Q: What is the target, and where does the binder sit on it?

A: It is mL53, a protein of the large mitochondrial ribosomal subunit in amniotes. The site spans an exposed strand, a neighbouring helix and nearby loops. Every structure and outcome here is computed, with no confirmation by experiment.

Q: The target sequence is: MAAALARLGLRPVKQVRVQFCPFEKNVESTRTFLQTVSSEKVRSTNLNCSVIADVRHDGSEPCVDVLFGDGHRLIMRGAHLTALEMLTAFASHIRARDAAGSGDKPGADTGR

The starting minibinder, 80 residues long, is: PSNEEIVERQLAELRASLEAMMHAKLARKAREEGASPEELAALEAEYRRLIDEFIRLFRPIFTFQAKNGANFELKLNEVQ

How do they meet?

A: The binder's first two helices surround target F23, and the second continues along target R31, L34 and S38. Binder residues 71 to 77 run beside the target strand, pairing backbone to backbone.

Q: I'm considering N to P at binder position 77 with V to Y at position 79. Does that bind better or worse than the start?

A: Better, by prediction, so it becomes the current lead. Proline gives up a backbone hydrogen bond to target V55 but rests against V55 and R56, and may stiffen the binder's tail. Binder V79 grazes target H57, whereas tyrosine finds no steady partner. The two replacements are not separated here.

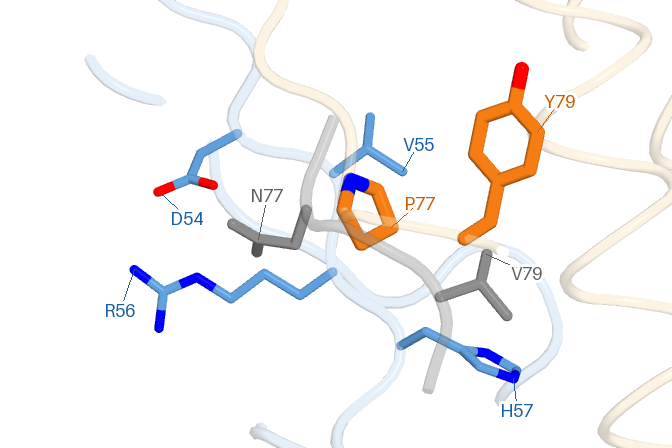
N to P at position 77 and V to Y at position 79 near target V55, R56 and H57, with old side chains gray, new ones orange and target residues blue. Dashes in these pictures mark polar contacts in a single prediction; only those that persist from model to model count as bonds in the text.

Q: Good or bad for binding: F to Y at position 54?

A: Good, in the prediction, and this variant takes the lead. Both rings lie against target F20, P22 and R31, but tyrosine adds hydrogen bonds to R31 and the P22 backbone. Its hydroxyl seems to find polar partners without sacrificing the aromatic fit.

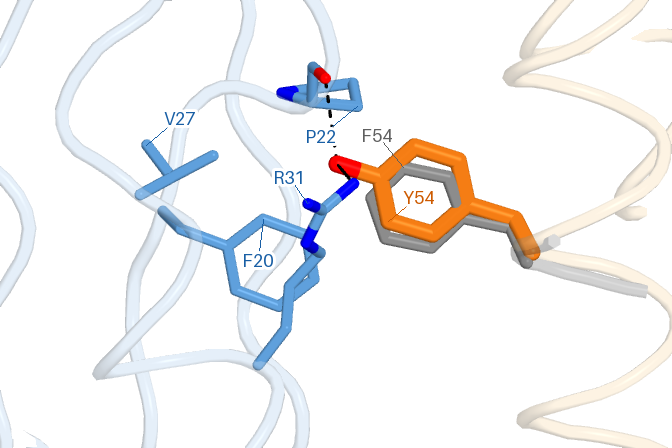
F to Y at position 54 beside target F20, P22 and R31.

Q: Is N to D at position 71, with K to R at position 75, likely to hurt?

A: No, predicted binding stays about the same, and the current lead stands. Aspartate loses a hydrogen bond to target R43 but keeps the backbone pairing with L47 and V51. Arginine reproduces lysine's contacts along the target strand, so the pairing appears to tolerate both.

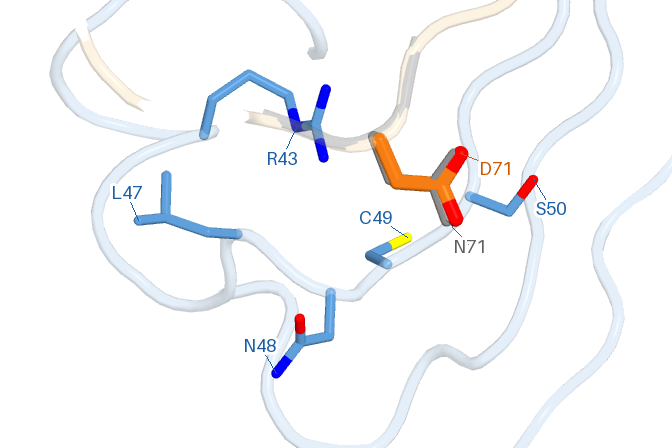
N to D at position 71 near target R43, L47 and N48.

Q: Does N to Y at position 68 bind better or worse than the current lead?

A: Neither; it is predicted to be about the same and is not kept. Either side chain touches target L47, and the larger ring gains no further partner. Binder N71 adds a hydrogen bond to the target N48 backbone, without evident benefit.

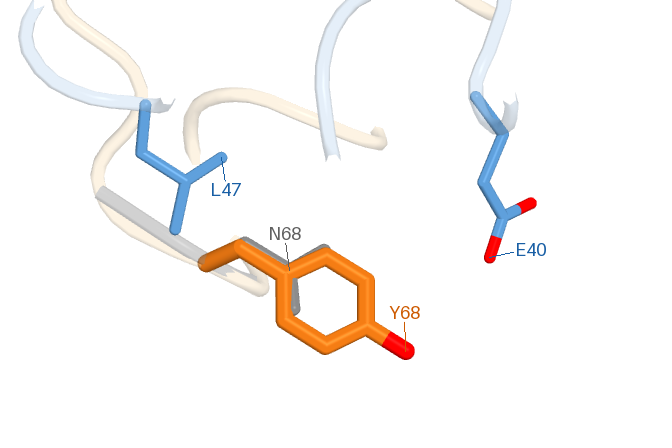
N to Y at position 68 near target E40 and L47.

Q: Good or bad: M to R at position 22 with F to I at position 72?

A: Bad, with a large predicted loss. In the current lead, binder M22 touches target F23, and binder F72 covers target V51 and A53. The variant cannot be placed reliably, so its contacts are unknown. A charge beside the target ring or reduced coverage of the strand could be responsible.

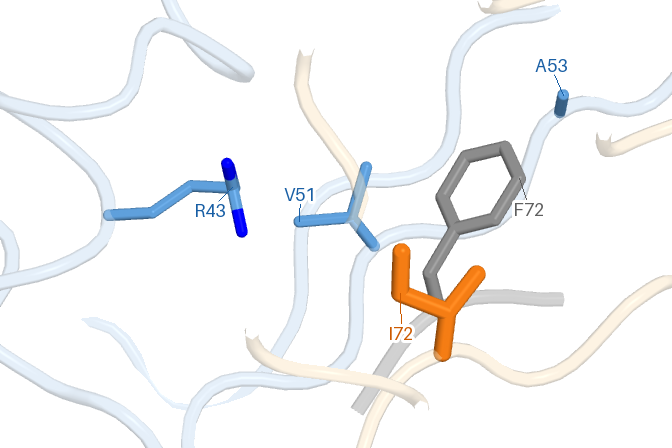
F to I at position 72, with target R43, V51 and A53.

Q: Would Y to F at position 54, with K to N at position 75, hurt the interaction?

A: Yes, it is expected to. Removing the hydroxyl removes the hydrogen bonds to target P22 and R31. Asparagine gains a hydrogen bond to target D54 but loses lysine's contact with I52. The earlier comparison at position 54 suggests the missing hydroxyl explains at least part of the drop.

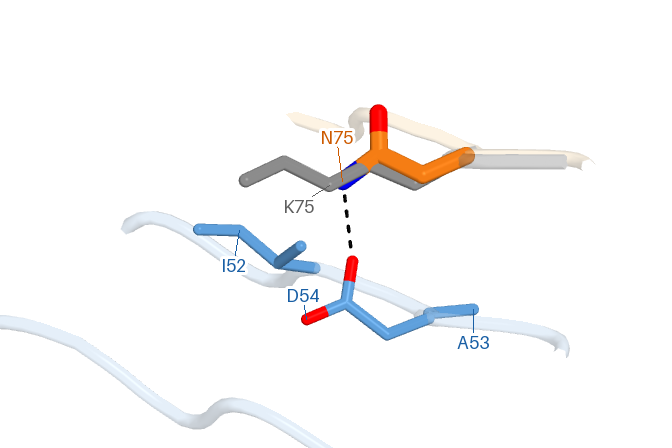
K to N at position 75 beside target I52, A53 and D54.

Q: Is L to D at position 50, with F to N at position 72, better or worse?

A: Worse; predicted binding drops. Aspartate still touches target F23, but puts a charge against a nonpolar ring. Asparagine hydrogen bonds to target R43 while abandoning V51 and A53. The new polar contact probably cannot repay the lost hydrophobic burial, though either replacement could dominate.

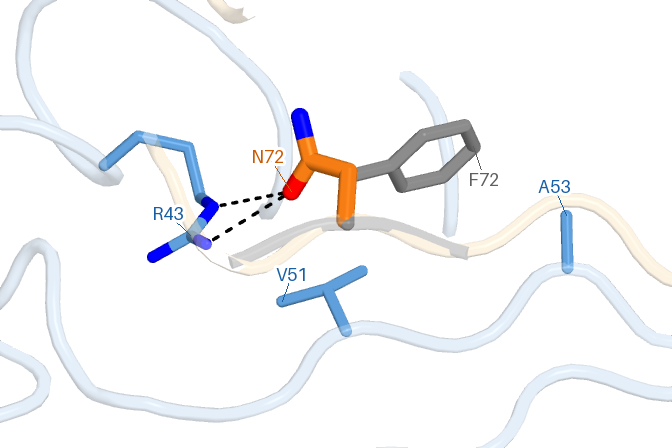
F to N at position 72 near target R43, V51 and A53.

Q: Good or bad: L to V at position 50 with F to W at position 64?

A: Bad, as modelled. Valine still meets target F23, and tryptophan adds target S44 to phenylalanine's contacts with E40, R43 and L47. However, hydrogen bonds from binder Y54 to target R31 and from binder N71 to target L47 disappear. The altered side-chain sizes may shift how the helix sits.

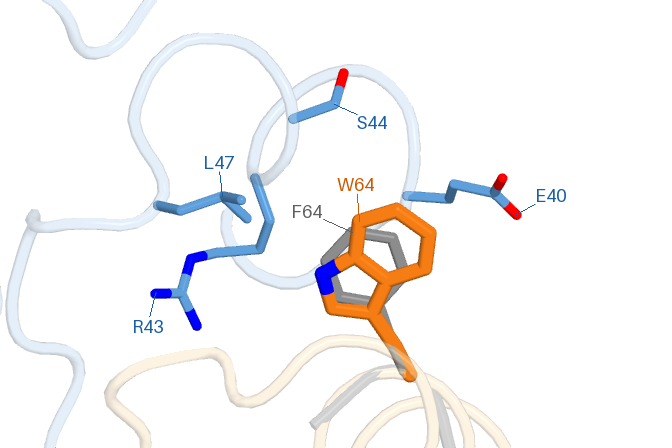
F to W at position 64 among target E40, R43, S44 and L47.

Q: Is I to Q at position 61 likely to hurt?

A: Yes, predicted binding falls sharply. Isoleucine rests against target S38, and glutamine keeps that contact while hydrogen bonding to the serine's side chain and backbone. Meanwhile binder N71 loses its backbone bond to target L47. This spot probably suits a compact nonpolar group, since burying an amide means stripping away its water.

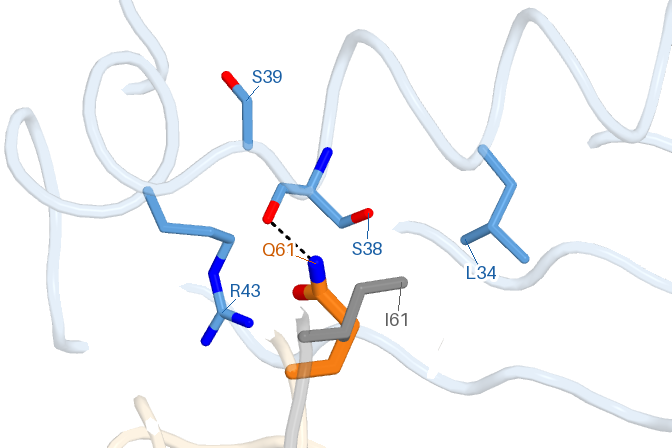
I to Q at position 61 near target L34, S38 and R43.

Q: Would L to P at position 57 bind better or worse?

A: Far worse, by prediction. Leucine only brushes target R31 and L34, while proline touches Q35. Binder Y54 loses its hydrogen bond to target R31, and binder L18 leaves target F23. Proline cannot donate the backbone hydrogen bond a helix needs, so distortion of the second helix is a likely cause.

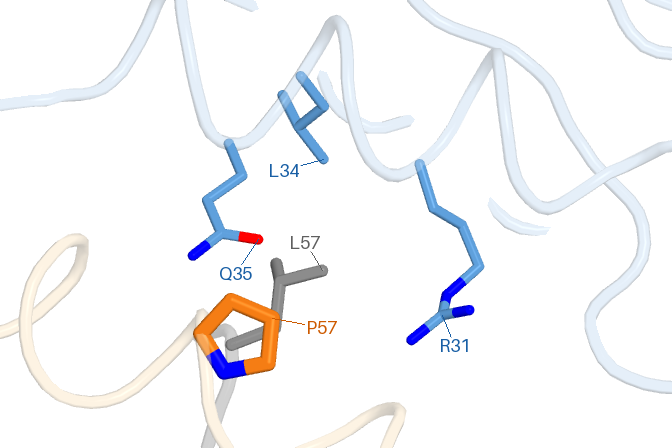
L to P at position 57 near target R31, L34 and Q35.

Q: Good or bad for binding: F to Y at position 58?

A: Bad, in the prediction. Both rings contact target L34 and A53, so the contacts alone do not explain it. Unlike at position 54, the hydroxyl gains no hydrogen bond to the target, and it may be costly in these nonpolar surroundings.

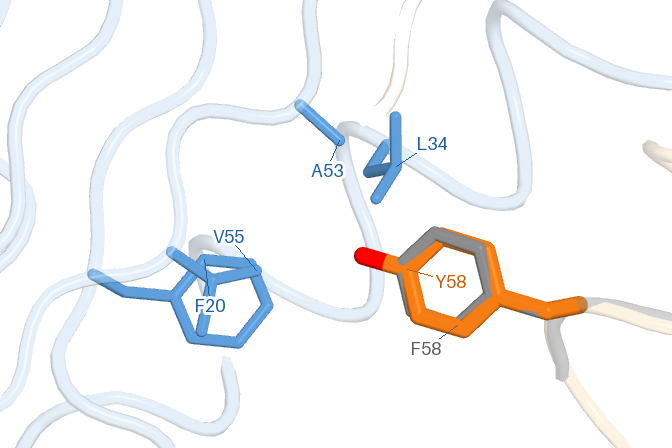
F to Y at position 58 among target F20, L34, A53 and V55.

Q: Is F to M at position 72 likely to weaken the interaction?

A: Yes, computed binding is weaker. Methionine keeps target V51 but no longer reaches A53, and binder N71 loses contact with target N48. Being hydrophobic is apparently not enough here; the broad, rigid ring seems to cover the strand better than a flexible chain.

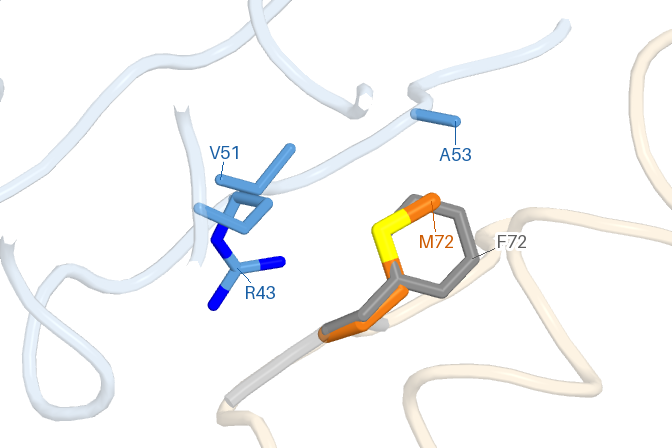
F to M at position 72 beside target V51 and A53.

Q: How does L to F at position 50, with L to E at position 74, compare with the current lead?

A: It is predicted to bind far worse. Phenylalanine preserves contact with target F23, but glutamate hardly reaches target A53, where leucine sits snugly. Hydrogen bonds to target R31 and L47 also go. A charge facing the nonpolar strand surface is a plausible cause, although crowding at position 50 may contribute.

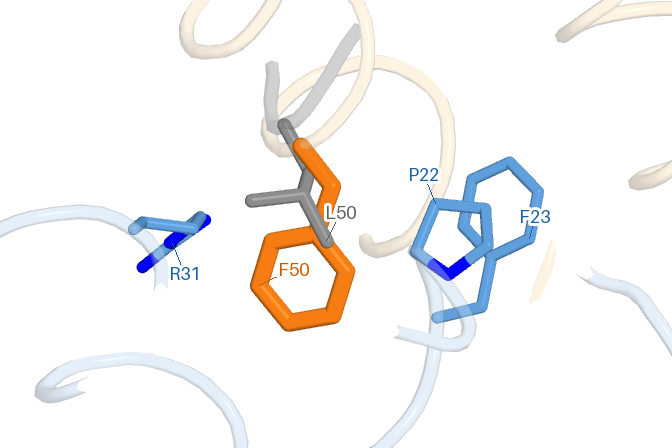
L to F at position 50 near target P22, F23 and R31.

Q: Good or bad: F to Q at position 64?

A: Neither, as predicted, so the current lead stays. Glutamine only skims the target around E40 and R43, and leaves L47. Binder A70 now meets target R43, and binder N71 gains contacts with target N48 and C49. The ring appears dispensable, perhaps because its neighbours compensate.

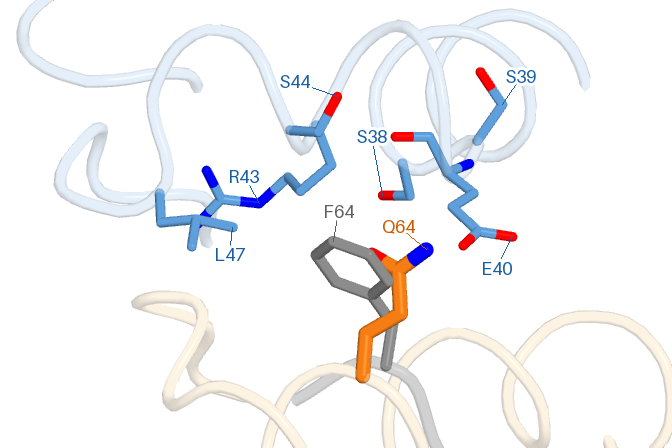
F to Q at position 64 near target E40, R43 and L47.

Q: Would H to R at position 23, with E to K at position 73, hurt?

A: No, binding is expected to stay about the same, and neither is kept. Position 23 has no lasting target contact either way. Position 73 pairs with target V51 and A53 through its backbone, which probably explains why reversing its charge is tolerated.

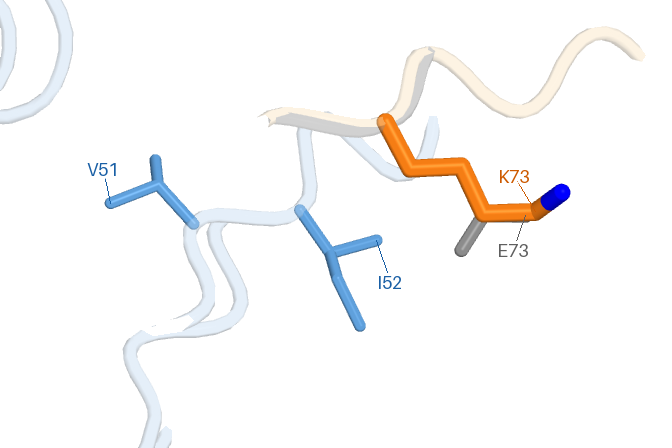
E to K at position 73 beside target V51 and I52.

Q: Does F to T at position 64, with Y to V at position 79, bind better or worse?

A: Better; predicted binding improves, and this becomes the current lead. Threonine keeps only target E40 of the ring's partners, but binder K67 gains a salt bridge to that glutamate. Binder L57 and I61 also settle against target R31 and L34, respectively. Valine grazes target H57, where tyrosine has no steady contact. A smaller residue at position 64 may let the helix sit closer, though neither replacement is tested alone.

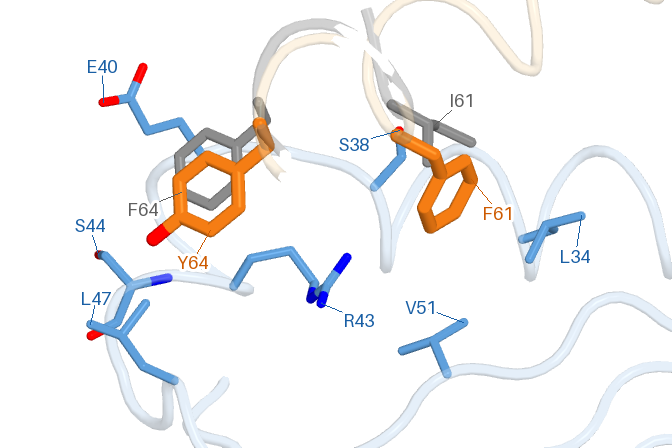
F to T at position 64 near target E40, R43 and L47.

Q: And how does I to F at position 61, with F to Y at position 64, compare with the preceding lead?

A: It is predicted to bind far worse and is not kept. Phenylalanine touches target L34 as well as S38, and tyrosine retains E40, R43 and L47. Yet binder N71 loses its backbone bond to target L47, suggesting that added bulk disturbs the fit.

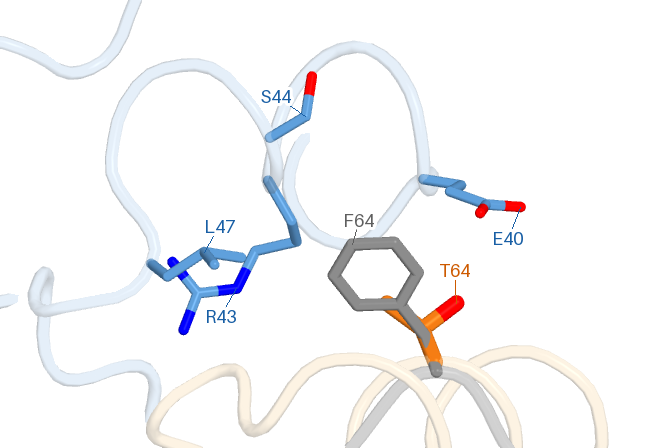
F to T at position 64 near target E40, R43, S44 and L47.

Q: Is E to I at position 73, with P to Y at position 77, likely to hurt the current lead?

A: Yes, modelled binding drops. Isoleucine keeps the strand pairing and adds contact with target I52. Tyrosine restores the backbone bond to target V55 and still touches R56 and H57, but loses proline's close fit against V55. The contacts give no clear explanation; losing proline's rigidity may matter.

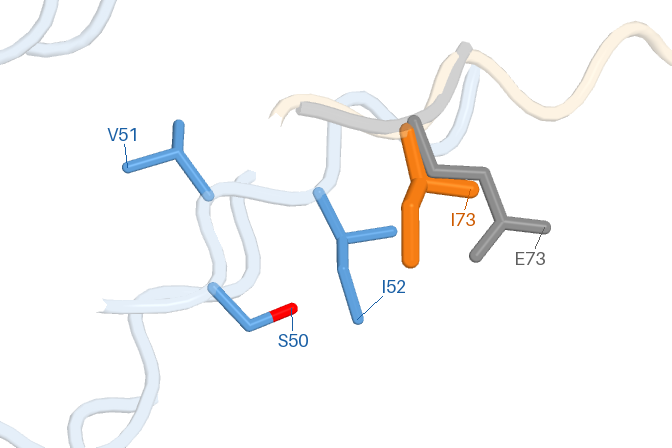
E to I at position 73 beside target S50, V51 and I52.

Q: Which design comes out best overall?

A: The one carrying F to Y at position 54, F to T at position 64 and N to P at position 77. It is predicted to bind far better than the start.

Its sequence is: PSNEEIVERQLAELRASLEAMMHAKLARKAREEGASPEELAALEAEYRRLIDEYIRLFRPIFTTQAKNGANFELKLPEVQ

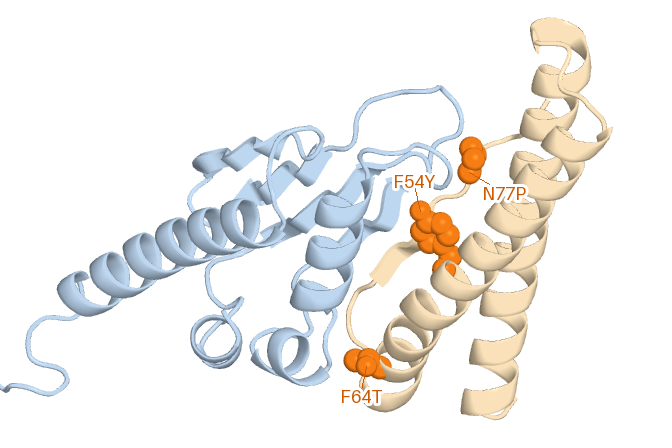
The final complex, with the target pale blue, the binder pale orange and side chains that differ from the start as orange spheres.

Q: What does this target want from a binder?

A: The predictions favor a hydrophobic cradle around target F23, including binder M22 and L50, and backbone pairing along target V51 to V55. On the binder they favor phenylalanine at 58 and 72, compact nonpolar isoleucine at 61, and tyrosine at 54, whose hydroxyl reaches the target P22 backbone. Threonine at 64, leucine at 74 and proline at 77 look suitable, though that evidence comes from paired replacements.

They argue against proline at 57, an unpartnered hydroxyl at 58, polar groups at 61 and probably charges facing the nonpolar patches. Extra contacts alone do not ensure better predicted binding.